Designing a minibinder against a lytic transglycosylase from Erwiniaceae

Target sequence: MTSMKLCALALCFSSFAQADCFNVAGKAFGLSPILLKAIAIKESKLNPTAINQANRNRTEDVCMMQINSVHFSRLSQLGVTRKRLLSEPCVCVSTGAWVLHGLFRQYGRSWDTVGMYNTGPSPARQKLRLRYAREVERIYRVLQQEESDQQQTLVASR

Starting binder: MKSEREELIEIFEEYMERLRRVYYNSDDDDEFSDLLDEMLRNPEIVEFLSEIFDDVPGISPDEKRQAFILLFLDYLKERQ

In silico complex, binder last:
């Protein structure tokens, strides 16, 4: 077997034997890791140091999951500082999962509720919420198909 | 000669190791979450958390769950 195939496969999945942040956070809150990753792709394209300071209500969104600064006071009491969110990707992902879990508990498990991750629950923002939800769902379906293809390849190679 | 604090730390670390084993080895999607729920109901773990978060008024079960995950992530980093 050629070393090129082995190297290419290993490079695609990193040499790091670390926890998958989406898997840990998903298991912790009963959320799909694929859904959390779809949100991270939509929010920041998986950029762990993303910062958005253009919000009109003078808040900012930080890290891969774009955690809004409205949460920072309470999060800091729990040991989650702005610095940790930006420097520890799994802290960011777990915090985003915590936000989404709270929304699901309050408003139910639906794509509309996923849209609330971006816009909140305000009826006035329904069009924006639905657009966001559709974009996340599209990404989710692509990631879901990729996982299915990898599992078919693994089964076929046995 | 172990102090009460040292005993609580040992109990907590035993749970962290069980979470780690379940995380890496279990095919049951619910087993990790079920173990977290067991931890939330364990009086010794609740006592350990109160020592860590005694200045956090009105901490909810979801916030305790987030705190466990943060501690678990720190536990995994120590094992790298």
């Amino acid at each position: 077997m050629t070393s090129m195939k082995l190297c290419a496969l290993a490079l695609c999945f990193s040499s790091f034997a670390q926890a998958d942040c989406f898997n840990v956070a998903g298991k912790a809150f009963g959320l799909s890791p694929i859904l959390l990753k779809a949100i991270a792709i939509k929010e920041s394209k998986l950029n762990p140091t993303a910062i958005n300071q253009a919000n009109r209500n003078r808040t900012e969104d930080v890290c891969m999951m774009q955690i809004n600064s409205v949460h920072f006071s309470r999060l800091s009491q729990l040991g989650v500082t702005r610095k940790r969110l930006l420097s520890e990707p799994c802290v960011c992902v777990s915090t985003g999962a915590w936000v989404l879990h709270g929304l699901f508990r309050q408003y139910g498990r639906s794509w509309d509720t996923v849209g609330m991750y971006n816009t909140g629950p305000s009826p006035a923002r329904q069009k924006l919420r639905l657009r966001y939800a559709r974009e996340v769902e599209r990404i989710y379906r692509v990631l879901q198909q990729e996982e299915s293809d990898q599992q078919q390849t693994l089964v076929a190679s046995r | 000669m172990k102090s009460e604090r040292e005993e609580l730390i040992e109990i907590f670390e035993e749970y962290m190791e069980r979470l780690r084993r379940v995380y890496y080895n279990s095919d049951d999607d619910d087993e990790f979450s079920d173990l977290l729920d067991e931890m939330l109901r364990n009086p010794e773990i609740v006592e350990f958390l109160s020592e860590i978060f005694d200045d956090v008024p009105g901490i909810s079960p979801d916030e305790k769950r987030q705190a466990f995950i943060l501690l678990f992530l720190d536990y995994l980093k120590e094992r790298q």

All structures and outcomes here are model predictions, so experiments might show different effects on binding.

Mutant 1. The first change is D74W, made in the starting design, which serves as the parent until a mutant improves on it. Binder D74, in helix 4, forms a salt bridge with target R84 and lies near the like-charged target E88. The mutant comes out far behind in the prediction, and the parent stays. No reliable bound arrangement emerges. Tryptophan removes any repulsion from E88, but giving up the salt bridge and putting a bulky ring among charged residues probably costs much more.

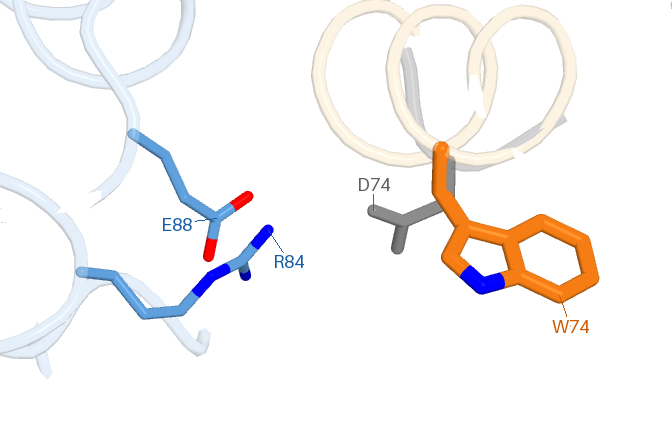
D74W overlaid on the parent's pose near target R84 and E88, with the old side chain in gray, the new one in orange and target residues in blue. The close-ups each come from a single predicted structure, whose polar contacts are dashed; only those that persist from model to model count as bonds in the text.

Mutant 2. S33D changes a serine in binder helix 2 that only grazes target K27. It is predicted to be damaging and is dropped. The aspartate brushes target K27 and A28 without forming a salt bridge. These contacts do not explain the loss, but they show that an acid near a lysine need not pair with it.

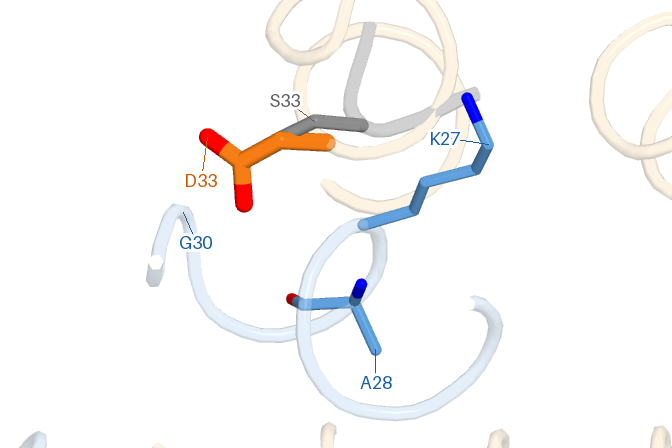
S33D with target K27, A28 and G30.

Mutant 3. E63P+Q66Y alters two residues of binder helix 4. E63 forms a salt bridge with target R74 and rests against L78 and W98, while Q66 lies against target F29, S94 and W98 and hydrogen-bonds to S94 and T95. This mutant is expected to be a much weaker binder, so it is set aside. The model cannot place it on the target with confidence. Proline cannot keep the salt bridge, and tyrosine may be too large for the space around position 66. Either could be responsible.

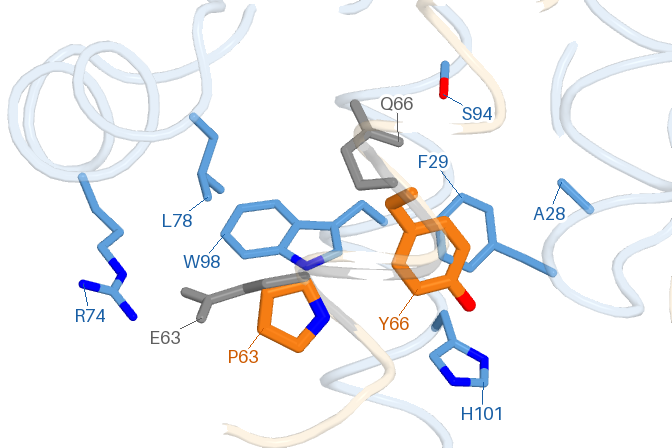
E63P+Q66Y overlaid on the parent's pose, with target F29, R74, L78, S94 and W98.

Mutant 4. F53I replaces a binder loop phenylalanine that leans on target L78. The change is predicted to be advantageous, and this mutant becomes the parent. The isoleucine makes only glancing contact with target Q77 and L78, so added packing does not account for the gain. Perhaps the smaller, branched side chain lets the loop settle more comfortably.

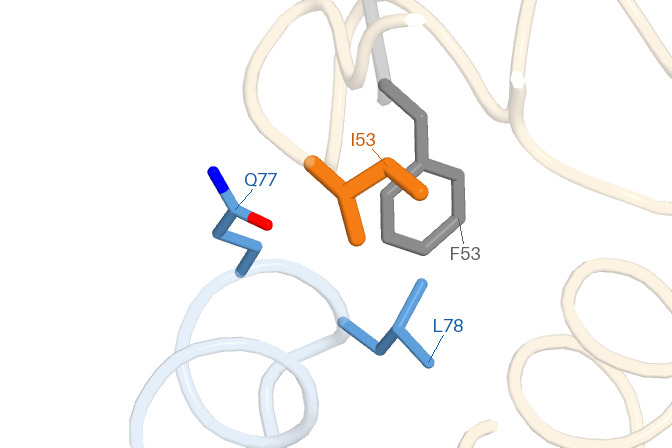
F53I with target Q77 and L78.

Mutant 5. In E63P+F72Y, the binder residues replaced are E63, which pairs with target R74 and touches L78 and W98, and F72, which rests on target V24 from helix 4. The prediction puts the mutant far behind, and neither change is kept. Its position on the target is uncertain. Both mutants carrying E63P have fared badly, which casts suspicion on the proline, although the effect of the added hydroxyl at position 72 cannot be separated out.

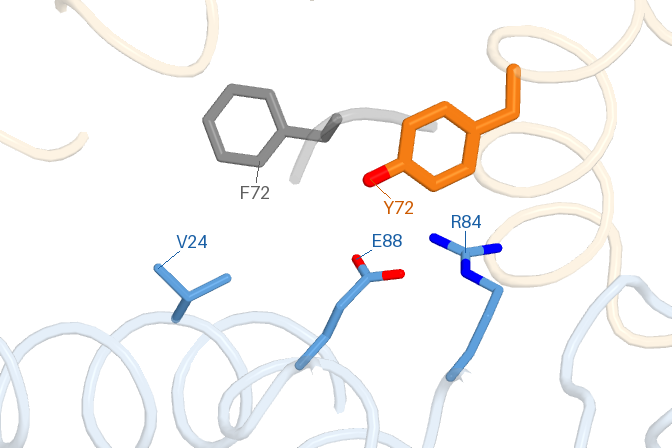
F72Y overlaid on the parent's pose, with target V24, R84 and E88.

Mutant 6. Y23D acts on binder helix 1, where Y23 hydrogen-bonds to target D20, including its backbone, and lies across target N23, V24 and K27. A weaker binder is expected, and the parent is retained. The aspartate hardly reaches target K27, and binder F72 loses touch with target V24. New contacts form from binder Y24, S26 and I69 to target V24, K27 and F29 respectively, but apparently do not compensate. A short acid probably cannot cover the surface that the ring did.

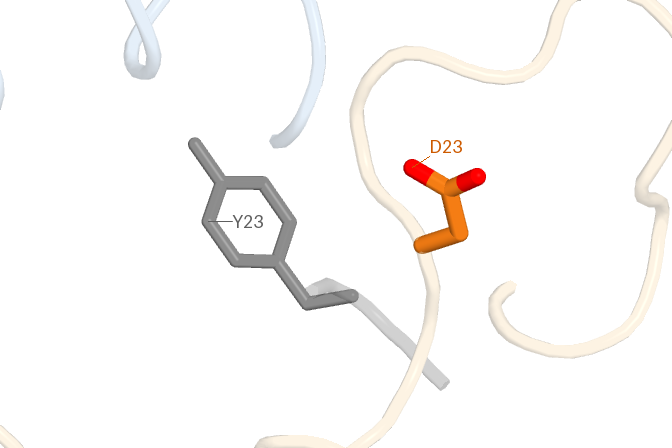
Y23D with the old binder overlaid on the new pose and no target residue near enough to draw.

Mutant 7. V56P+E63N changes binder V56, a loop residue touching target Q77, along with E63, the partner of target R74 and neighbor of L78 and W98. The pair is predicted to be severely damaging and is discarded. No trustworthy complex results. Asparagine lacks the charge for a salt bridge, and proline may distort the loop, so there are two plausible causes.

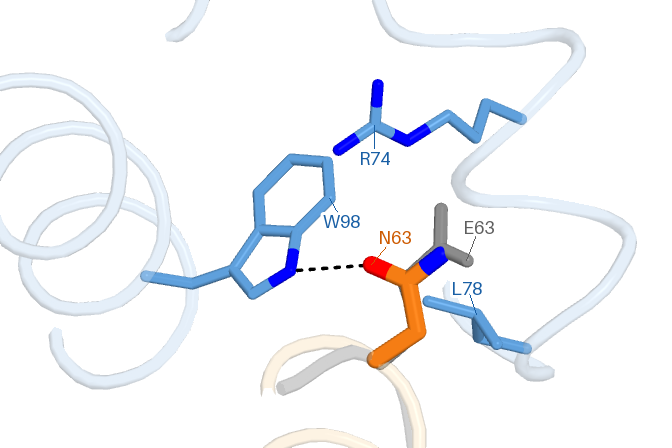
E63N with target R74, L78 and W98.

Mutant 8. Y23E+R65I replaces binder Y23, which contacts target D20, N23, V24 and K27, and binder R65 in helix 4, which hydrogen-bonds to the backbone of target A28 and lies against F29. It comes out far behind the parent in the prediction and goes no further. The model finds no convincing way to dock it. Glutamate may bring unwelcome charge near target D20, and isoleucine's side chain cannot make the arginine's hydrogen bond.

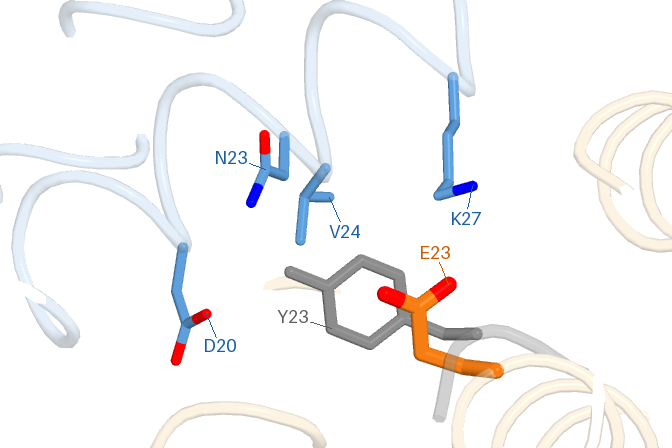
Y23E overlaid on the parent's pose, with target D20, N23, V24 and K27.

Mutant 9. The changes are D29N+D62K+I69E. Binder D29, in a loop, skims target K27. In helix 4, D62 forms a salt bridge with target R105 and both touches and hydrogen-bonds to H101, while I69 rests on target A28. Much weaker binding is expected, and the parent stands. The binder shifts on the target, and N29 has no lasting contact. K62 lies against target W98, H101 and G102 and bonds to the W98 backbone, but the salt bridge is gone. E69 touches target V24, A25, A28 and S94, hydrogen-bonding to S94 and the A25 backbone. Binder Y23, V56 and Q66 each lose a contact. Reversing the charge near R105 and placing an acid on a largely nonpolar patch are both likely costs.

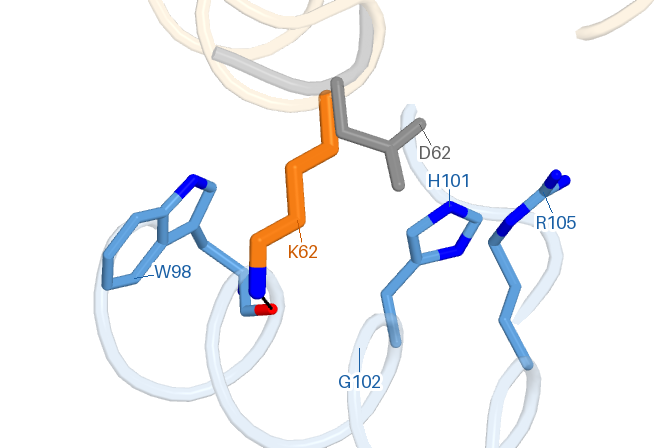
D62K with target W98, H101, G102 and R105.

Mutant 10. V56S+E63D+L70N alters binder V56, beside target Q77; E63, against target R74, L78 and W98; and L70, which sits on target V80 and V91 from helix 4. The combination is predicted to be damaging and is not adopted. S56 has no persistent contact, whereas D63 keeps the R74 salt bridge and L78 contact and hydrogen-bonds to W98. N70 retains V91 and bonds to target S94 but loses V80. Elsewhere, binder D29 and D54 gain links to target K27 and Q77, while P57 and Q66 lose theirs to target R74 and F29. Making two hydrophobic residues polar may be the larger problem.

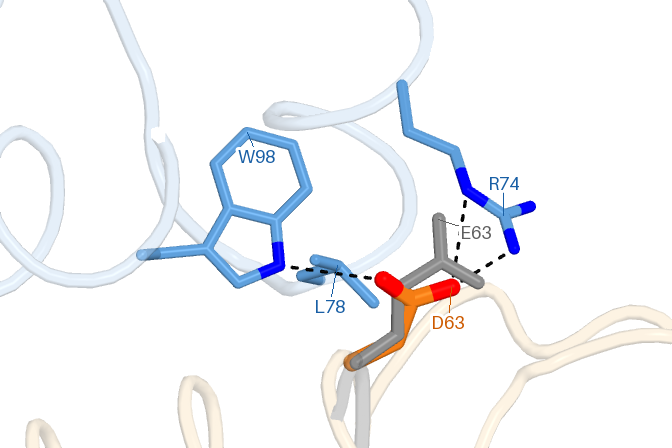
E63D with target R74, L78 and W98.

Mutant 11. L36D replaces a leucine in binder helix 2 that rests on target A28. This mutant is expected to be a far weaker binder, and the parent is unchanged. Its docking is too uncertain to interpret. An alanine methyl group offers a charge no partner, and the leucine may also help hold the binder's helices together.

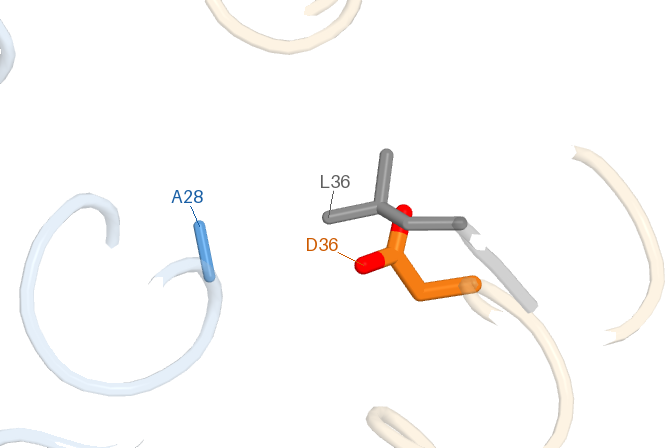
L36D with target A28.

Mutant 12. Y23D+V56F+F68G changes binder Y23, which covers target D20, N23, V24 and K27; V56, which meets target Q77; and F68, a helix 4 residue without a regular target contact. In the prediction it falls far behind, so it is dropped. No dependable pose is found. Y23D alone did less harm, suggesting that the other changes add to the damage. Glycine could weaken the helix and leave a cavity within the binder.

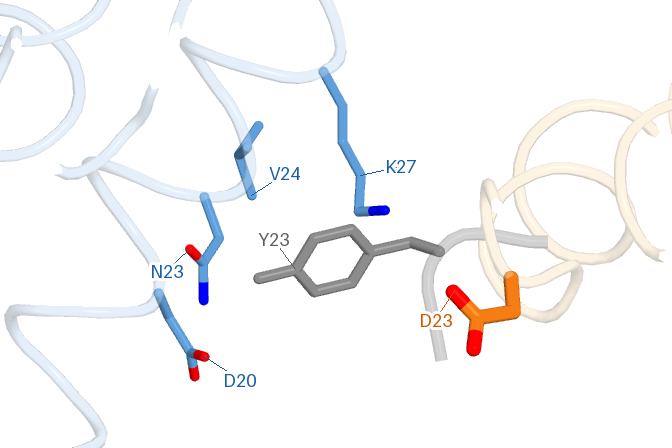
Y23D overlaid on the parent's pose, with target D20, N23, V24 and K27.

Mutant 13. Q66L+I69L changes neighbors on one face of binder helix 4. Q66 touches target F29, S94 and W98 and hydrogen-bonds to S94 and T95, and I69 touches target A28. The pair comes out far ahead in the prediction and becomes the parent. L66 gives up the hydrogen bonds but keeps the packing, while L69 reaches target S94 as well as A28. Leucine probably suits the aromatic surroundings of F29 and W98 better than a polar amide, and it favors helices more than isoleucine does. The credit belongs to the pair, since neither change is tested alone.

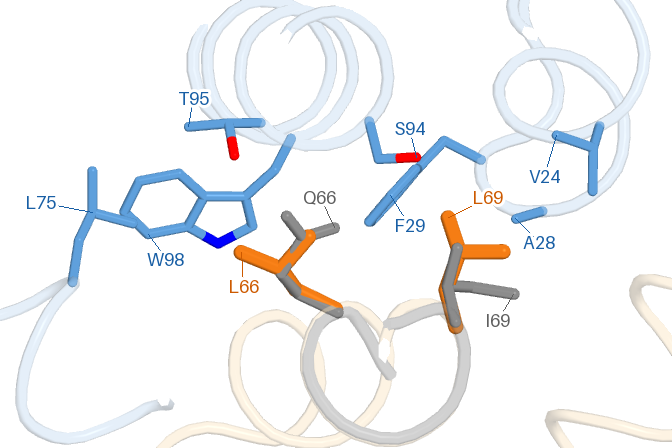
Q66L+I69L with target A28, F29, S94, T95 and W98.

Mutant 14. Y23I+L69M+L70Y replaces binder Y23, which bonds to the target D20 backbone and covers N23, V24 and K27; L69, on target A28 and S94; and L70, on target V80 and V91. The set is predicted to be tolerated, with no clear gain, so the parent stays. I23 keeps V24 and K27 but loses the hydrogen bond, and M69 trades S94 for V24. Y70 adds target L78 and a hydrogen bond to T95, and binder L73 picks up target V91. These sites seem to accept other large, uncharged side chains, though gains and losses may be cancelling.

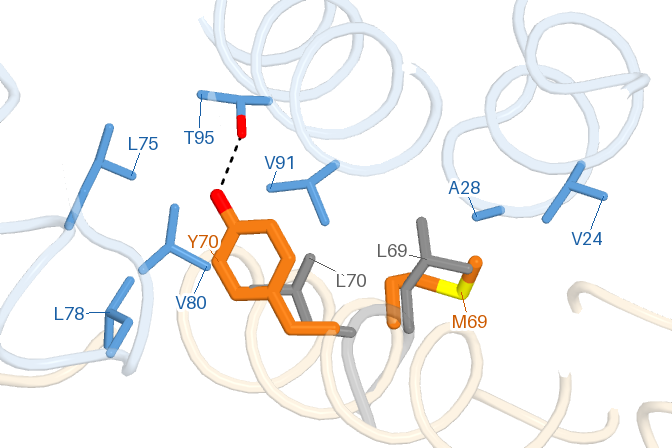
L69M+L70Y with target V24, A28, L78, V80, V91 and T95.

Mutant 15. Y23D is now made in the current parent, where binder Y23 still bonds to the target D20 backbone and lies over N23, V24 and K27. The mutant comes out behind in the prediction and is not kept. As before, the aspartate only brushes K27, and new contacts from binder Y24 and L73 to target V24 and V91 do not make up the difference. Read alongside Y23I, this suggests that nonpolar coverage matters more here than the hydrogen bond.

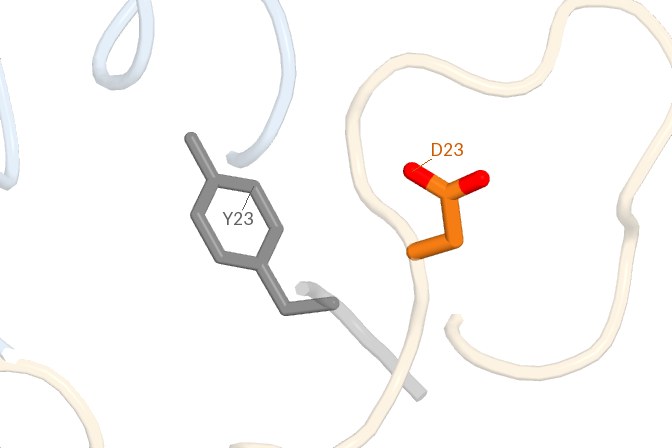
Y23D with the old binder overlaid on the new pose, where no target residue lies close enough to be shown.

Mutant 16. S33A changes the binder serine that lightly touches target K27 and A28. The predicted effect is neutral, and the parent is retained. Alanine makes the same faint contacts. The hydroxyl therefore seems dispensable at this edge position, where small, uncharged residues do better than aspartate.

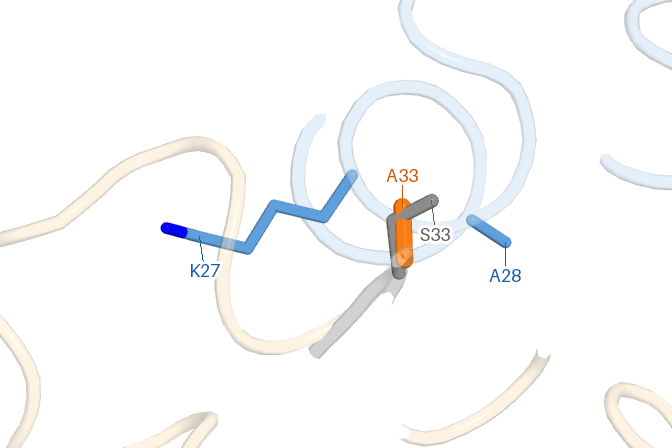
S33A with target K27 and A28.

Mutant 17. D29P+E63D+L70I alters binder D29, which in this parent forms a salt bridge with target K27; E63, which pairs with target R74 and touches L78 and W98; and L70, on target V80 and V91. It is expected to be a stronger binder and becomes the parent. P29 has no sustained target contact, D63 keeps R74 and L78 while hydrogen-bonding to W98, and I70 holds both valines. Binder D54 now touches target Q77 and forms a backbone-to-backbone hydrogen bond with it, and I59 meets target R74, while V56 and P57 lose their contacts with those two residues. Proline may stiffen its loop, but no change can be credited individually. E63D also appeared in mutant 10, so the different outcome probably reflects the accompanying changes or the different parent.

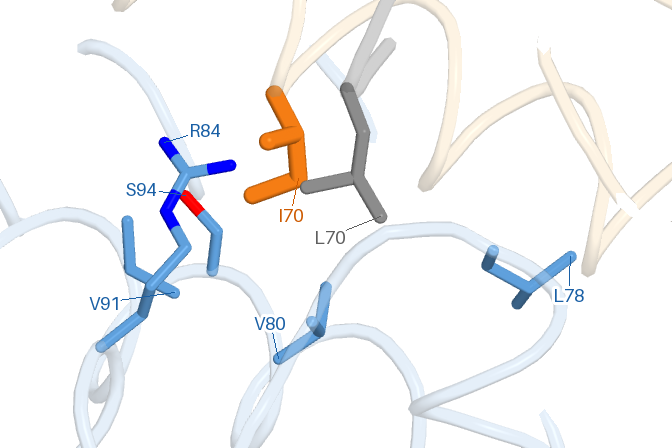
L70I with target L78, V80, R84, V91 and S94.

The best design overall is mutant 17, which carries D29P+F53I+E63D+Q66L+I69L+L70I. It has a confidently modelled interface and comes out far ahead of the starting design in the prediction.

Final binder: MKSEREELIEIFEEYMERLRRVYYNSDDPDEFSDLLDEMLRNPEIVEFLSEIIDDVPGISPDDKRLAFLILFLDYLKERQ

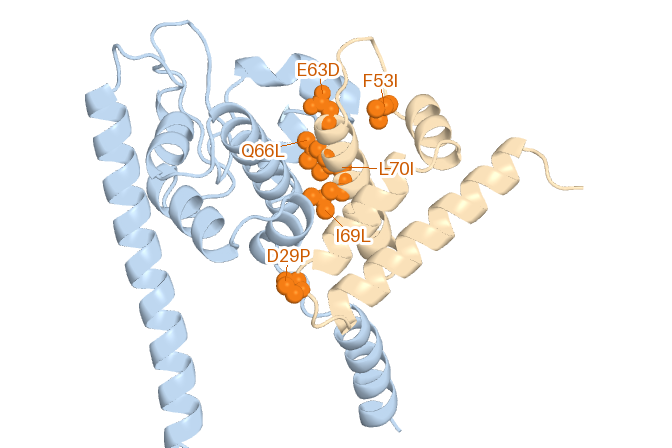
The final complex, with the target in pale blue, the binder in pale orange and side chains that differ from the start as orange spheres.

Against this target, the predictions favor a hydrophobic face on binder helix 4. Leucines at 66 and 69 cover target A28, F29, S94 and W98, and isoleucine at 70 covers target V80 and V91. Binder Y23, F32, L36 and F72 extend this surface across target V24, K27 and A28. Position 23 appears to need a large, uncharged side chain, and loop position 53 does better with isoleucine than phenylalanine.

Around that face, the favored designs keep acids at binder positions 62, 63 and 74, opposite target R105, R74 and R84. They also retain binder R65 against the target A28 backbone and binder K77 opposite target E88. The single changes to avoid are aspartate at binder 23, 33 or 36 and tryptophan at 74. With less certainty, because the evidence comes from combinations, the predictions also disfavor removing or reversing the charge at 62 or 63, tyrosine at 66, glycine at 68, an acid at 69 and a small polar residue at 70.